# Side-chain substitutions in a minibinder against a cytoplasmic protein

The chemical problem at this site was to cover a largely nonpolar surface, formed by a helix and neighbouring strands, while accommodating the polar and charged groups among its hydrocarbon side chains. The target, identified only as a cytoplasmic protein, may be one domain of a longer chain. The binder was an 80-residue helical miniprotein that presented its first and third helices to the site.

Target sequence: MKKTEQILVRVKGHGDSKQRAFAVALSQVQKEVLKNTNTIMLRIEPIDIQVVSAIEQITTECFLFIFLPRKKTFYEITLDVSVNVIFIDLNDIKFTSK

Starting binder sequence: WREEMRFYFNVFEKVIEIFNNVSDRRERERLFEELLREARRELRRQGFSERASRSIINKVQFFFSVLQQLADRAQAAANQ

This is the structural model for those sequences.
């Protein structure tokens, strides 16, 4: 009844720093794993992480009364995260019709 | 939601500090367990629900596990 499965999920994060983009991406892993409705999730363990893409965007902002260009950076990271999921599969439980 | 992510980012920064300042794997684990106890107390003090608190702690634990694995890979590469 207790099962272990290796799952690969792709997650994205955005932020005004590299660290924040990374943290946002990793925070999405639990949501992607928990989409299955017939399981009880016990534990999620990381196996491996691969960076699919990492993008830095620099934009320049100007204010009407202050003509000093200001650079603003945005980060986007996409990760492929491999995890071990330990769960209980409720489909293995046979219910009796009455 | 915004309050949950703000708390997560504050703890996330403390986890990064552990890795920046401590190279020993066991010492990082010890400091992280202490950080988790402090985080659980603070979540209760701020009135987060049990569900929200569990979600935040799970994210923090997963983040730490990722950094430990990356640190382990870096150590293995250095030994070659």

All structures and outcomes described here were computed from predicted interfaces rather than measured. Each candidate carried one substitution and was compared with the baseline, the best design up to that point.

1. Given F62Q, the binder was predicted to bind the target far worse. Its Phe62, on helix 3, had rested against Val29 on the target's helix and Ile44, Pro46 and Val83 on its strands. The glutamine candidate could not be placed with confidence. An amide was probably a poor replacement for a ring in such nonpolar surroundings, and the starting design remained the baseline.

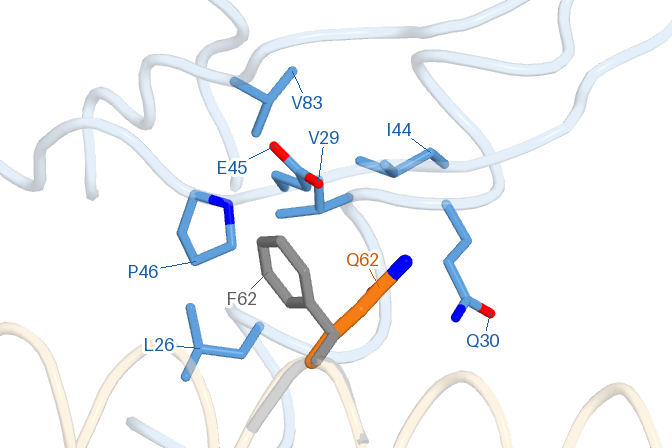
F62Q overlaid on the baseline pose, with the old side chain gray, the new one orange, and target residues including Val29, Ile44, Pro46 and Val83 blue. These views use one predicted model apiece and draw its polar contacts as dashes; the text counts only contacts that most of the models share.

2. For L67V, the model expected binding to hold. The binder's Leu67, on helix 3, had only grazed target Phe22, and the shorter valine made no consistent contact. Binder Ile16 also lost its packing against target Gln19. Neither contact appeared to count for much, but with nothing gained, leucine stayed.

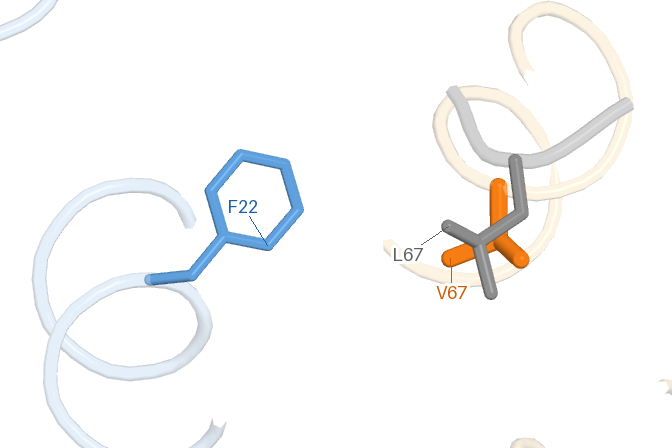
L67V in the binder, beside target Phe22.

3. With F63W, the binder was expected to bind much less tightly. Its Phe63, on helix 3, had packed against Phe22 and Leu26 of the target's helix, and no reliable arrangement emerged with tryptophan. Since both residues are aromatic, the likely difficulty was fitting the larger indole into a space suited to a phenyl ring. Phenylalanine was retained.

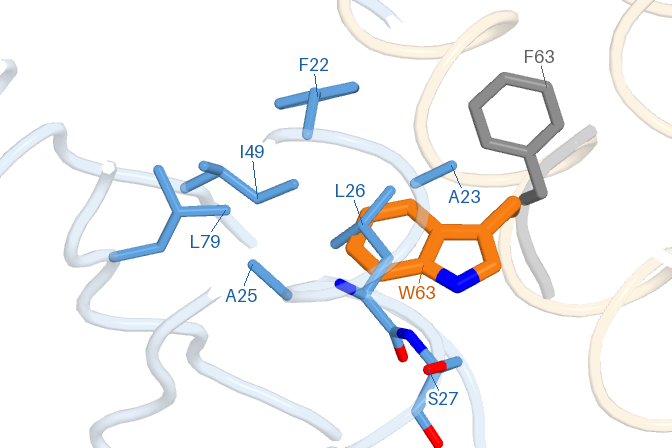
F63W superimposed on the baseline pose, among target residues including Phe22, Ala23, Leu26 and Ile49.

4. Once the binder acquired F62I, the modelled complex was far less stable. Isoleucine preserved the nonpolar character of the ring that had spanned target Val29, Ile44, Pro46 and Val83, yet the binding mode became uncertain, as it had with glutamine. This suggested that reach and shape mattered as well as hydrophobicity. The candidate was dropped.

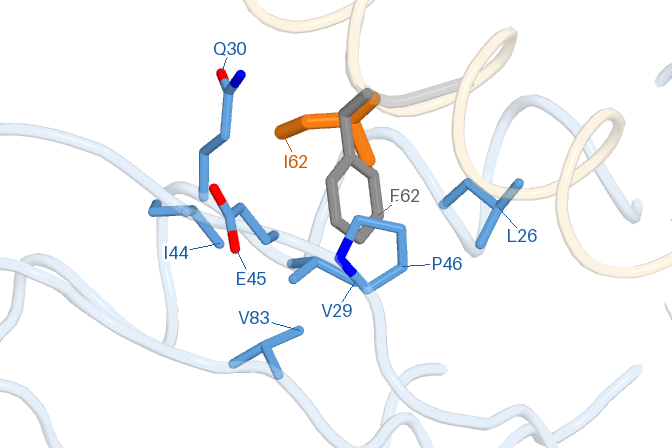
F62I laid onto the baseline pose, near target Val29, Ile44, Pro46 and Val83.

5. Predicted binding after Y8S was weaker. The binder's Tyr8, on helix 1, had hydrogen-bonded to the backbone of target Ala23 while packing against that residue and target Ser27. Serine gave no dependable picture of the complex. It kept a hydroxyl, but was presumably too short to put it in the same place or replace the ring's packing. Tyrosine stayed.

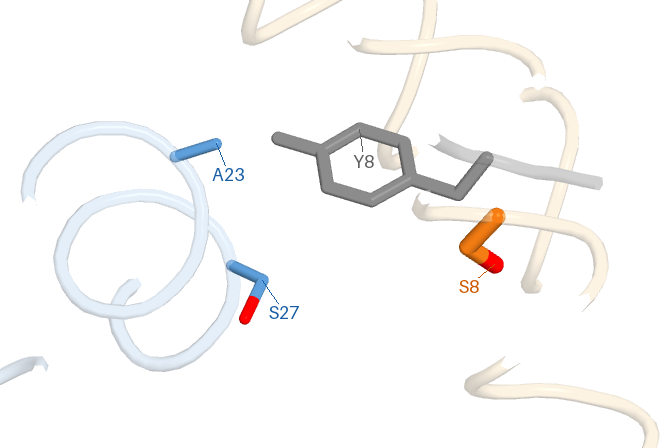
Y8S in the binder, with target Ala23 and Ser27.

6. At the same binder position, Y8D was computed to weaken binding greatly. No trustworthy geometry showed what replaced tyrosine's contacts with target Ala23 and Ser27. Aspartate is short, costly to remove from water and, when ionized, unable to donate a hydrogen bond to a backbone carbonyl. Any of these could have contributed, and the baseline stood.

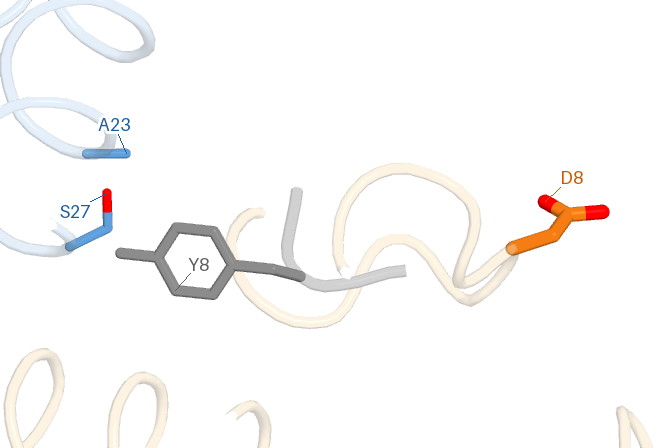
Y8D overlaid on the baseline pose, next to target Ala23 and Ser27.

7. Given K59E, the binder was predicted to bind far worse. Its Lys59, on helix 3, had lain against target Ser27, and the glutamate candidate had no well-defined placement. Lysine had formed no salt bridge with the target, so the contacts did not explain so large a loss, although the charge reversal may have had wider electrostatic effects. Lysine was kept.

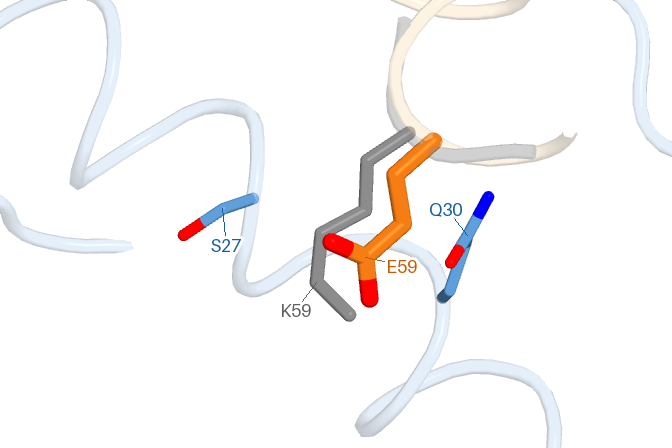
K59E superimposed on the baseline pose, with target Ser27 and Gln30.

8. For Y8F, the model expected binding to fall. Phenylalanine kept the ring that had packed against target Ala23 and Ser27 and removed only the hydroxyl. That pointed to a role for the hydrogen bond to the target's Ala23 backbone, though the new complex was too uncertain to show whether the ring stayed put. The substitution was not adopted.

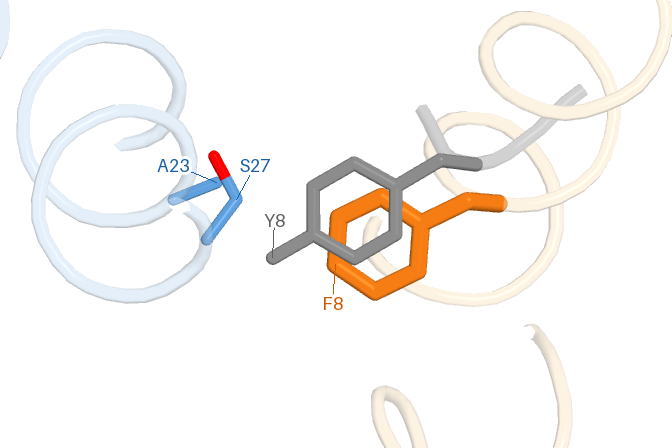
Y8F in the binder, alongside target Ala23 and Ser27.

9. With L67K, the binder was expected to bind much less tightly. No convincing pose emerged, and leucine's marginal contact with target Phe22 could hardly account for that. Because valine had been tolerated, a plausible reading was that a long, charged side chain disturbed a nonpolar region, either beside the interface or between the binder's own helices. Leucine again remained.

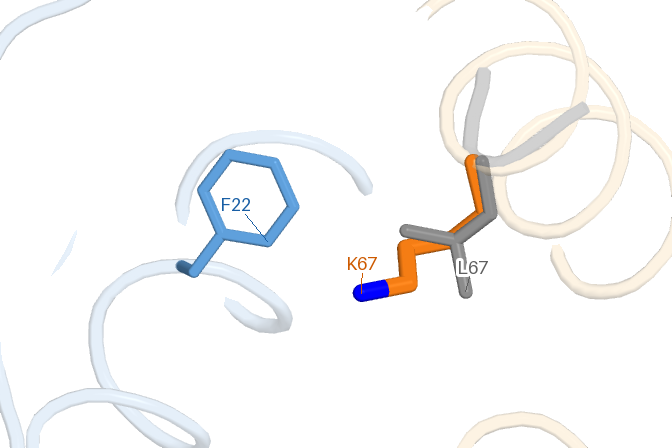
L67K laid onto the baseline pose, near target Phe22.

10. Once the binder acquired Y8N, the predicted complex was far less stable. Asparagine can donate a hydrogen bond, as tyrosine apparently did to the backbone of target Ala23, but the binder's placement was left unresolved. Taken with serine, aspartate and phenylalanine, this suggested that the position needed the ring and its distal hydroxyl together. The baseline was unchanged.

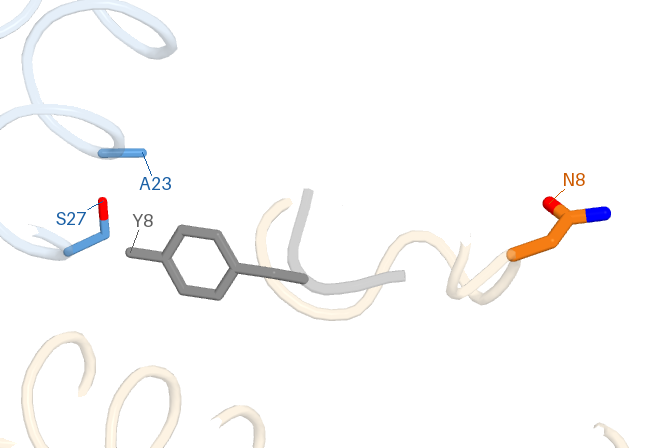
Y8N overlaid on the baseline pose, beside target Ala23 and Ser27.

11. Computed binding after I16V was about the same. The binder's Ile16, on helix 1, had packed against target Gln19, whereas valine, one carbon smaller, only brushed it. This agreed with L67V, where the same contact had disappeared at no evident cost. Isoleucine was carried forward, since valine offered no advantage.

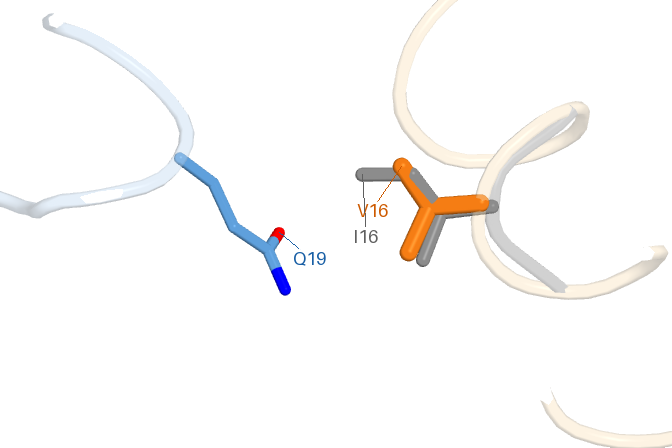
I16V in the binder, with target Gln19.

12. On the binder's third helix, Q69F was predicted to strengthen binding. Binder Gln69 had packed against target Ile47 and hydrogen-bonded to its backbone. Phenylalanine gave up that bond but lay against both Ile47 and Asp48 of the target. Broader coverage of the strand probably outweighed a hydrogen bond for which water could compete. This candidate became the baseline.

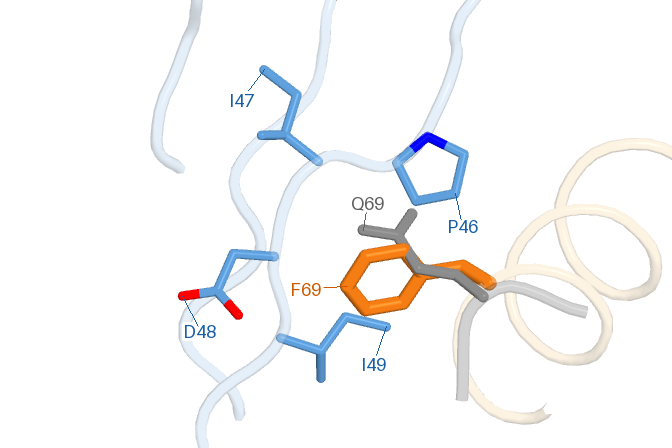
Q69F in the binder, beside target Pro46, Ile47, Asp48 and Ile49.

13. Given F62V, the new baseline was expected to bind far worse. Valine left the docking in doubt, as glutamine and isoleucine had. Small and branched close to the backbone, it probably could not bridge from target Val29 to Ile44, Pro46 and Val83. All three replacements were consistent with a need for the broad, flat ring, which was retained.

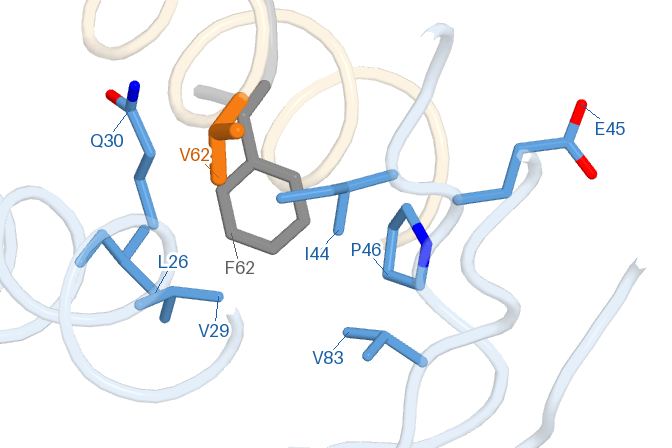
F62V superimposed on the baseline pose, among target residues including Val29, Ile44, Pro46 and Val83.

14. For N58M, the model expected binding to rise sharply. The binder's Asn58, on helix 3, had made a backbone hydrogen bond to target Gln30. Methionine instead packed against that glutamine and reached target Met41 and Ile44. Elsewhere, binder Ser55 gained a hydrogen bond to target Gln30, and binder Phe62 added packing against target Leu26. The flexible, nonpolar side chain seemed to cover surface that asparagine had left unused, perhaps also seating the helix better. N58M joined Q69F in the baseline.

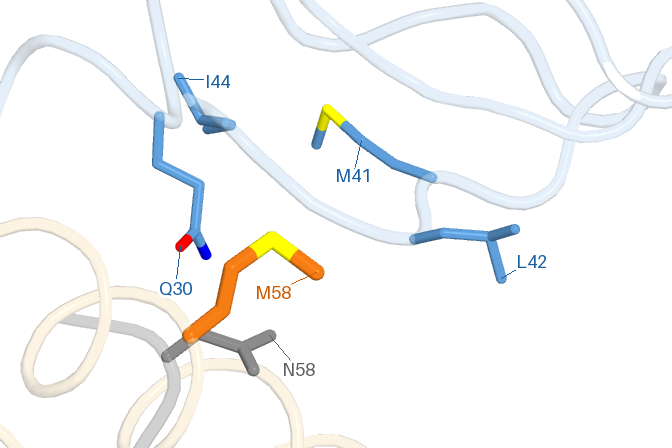
N58M in the binder, with target Gln30, Met41, Leu42 and Ile44.

15. With L70F, the binder was expected to bind less tightly. Its Leu70, on helix 3, had scarcely reached target Phe22, while phenylalanine packed against target Ile49. Binder Phe9 gained contact with target Ala23, but binder Phe63 lost its own contact with that residue. The added bulk may have won local packing at the expense of the fit nearby, and leucine was kept.

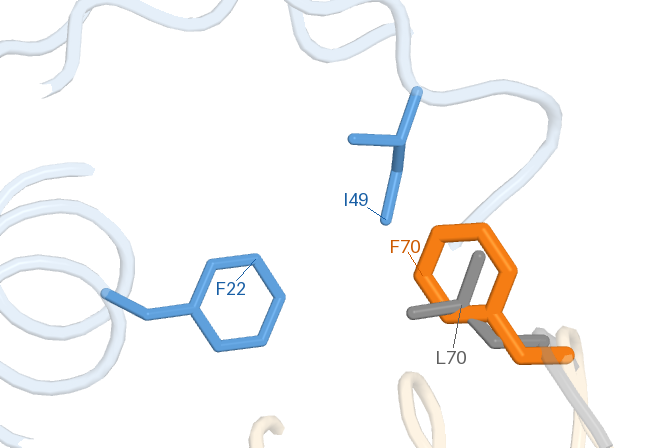
L70F in the binder, near target Phe22 and Ile49.

16. Once the binder acquired F12A, the modelled complex was more stable. Its Phe12, on helix 1, had rested against target Gln19 and Ala23. Alanine made no persistent contact, while binder Phe9 gained packing against target Ala23. Removing the ring may have relieved crowding, although that gain alone was an insufficient explanation, having also accompanied L70F. F12A was carried into the baseline.

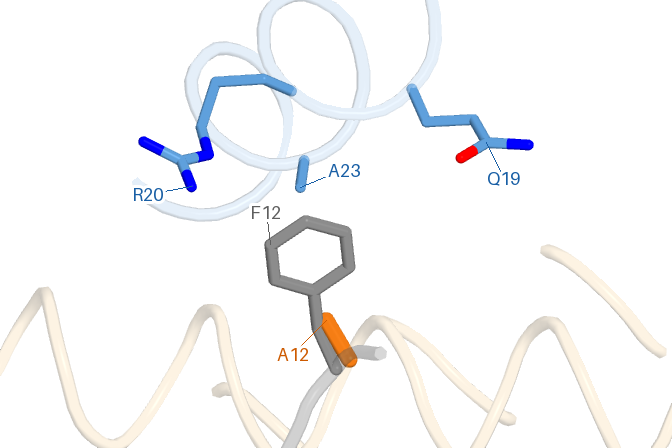
F12A in the binder, alongside target Gln19, Arg20 and Ala23.

17. Predicted binding after F9L was essentially unchanged. The binder's Phe9, on helix 1, had covered target Arg20, Ala23 and Val24, and leucine kept the contacts with Ala23 and Val24. Binder Lys59 meanwhile shifted its packing from target Ser27 to Gln30. An aliphatic side chain appeared adequate here, but it brought no benefit and phenylalanine stayed.

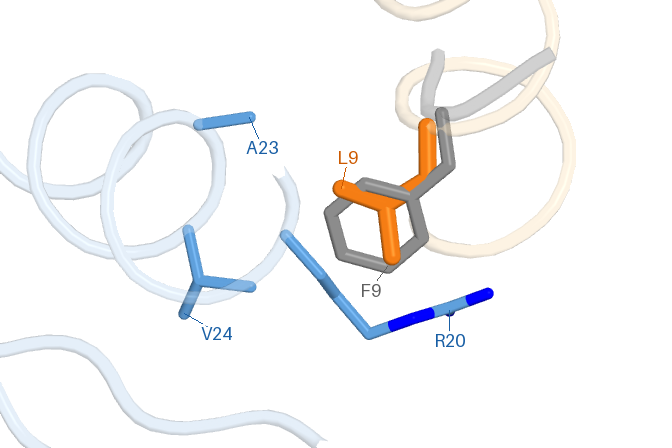
F9L in the binder, with target Arg20, Ala23 and Val24.

The best design overall combined F12A, N58M and Q69F. It was predicted to bind far better than the starting design, and its interface was modelled with confidence.

Final binder sequence: WREEMRFYFNVAEKVIEIFNNVSDRRERERLFEELLREARRELRRQGFSERASRSIIMKVQFFFSVLQFLADRAQAAANQ

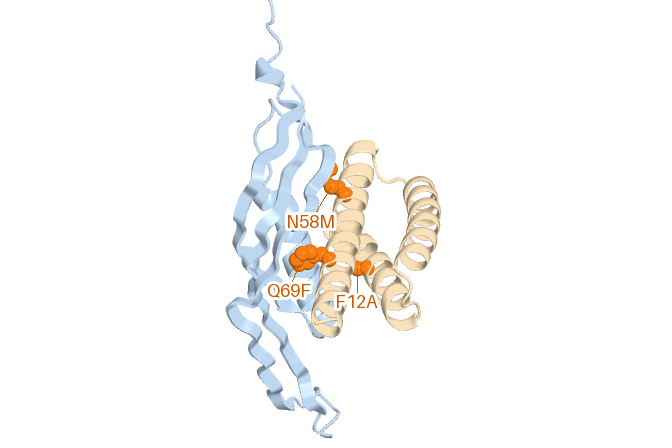
The whole final complex, with the target pale blue, the binder pale orange and the side chains changed by F12A, N58M and Q69F as orange spheres.

The predictions favored a binder whose third helix laid well-fitted nonpolar side chains across the target's helix and strands. At the centre, binder Phe62 met target Leu26, Val29, Ile44, Pro46 and Val83, while binder Phe63 covered target Phe22, Ala23 and Leu26. On either side, hydrophobic residues were preferred to amides: binder Met58 against target Gln30 and Met41, and binder Phe69 along the target strand from Pro46 to Ile49. Binder Ser65 and Val66 added packing, Ser55 hydrogen-bonded to target Gln30, and binder Arg73 formed a salt bridge with target Asp48, though these binder positions were never varied.

On the binder's first helix, the predictions favored Tyr8, apparently for both its ring and its hydroxyl, and alanine over phenylalanine at position 12. They accepted phenylalanine or leucine at 9 and isoleucine or valine at 16. The changes to avoid in the binder, on this computed evidence, were shortening Tyr8 or removing its hydroxyl, placing smaller nonaromatic residues at 62, adding bulk at 63 or 70, reversing the charge at 59, and putting lysine at 67, where leucine or valine served about equally well.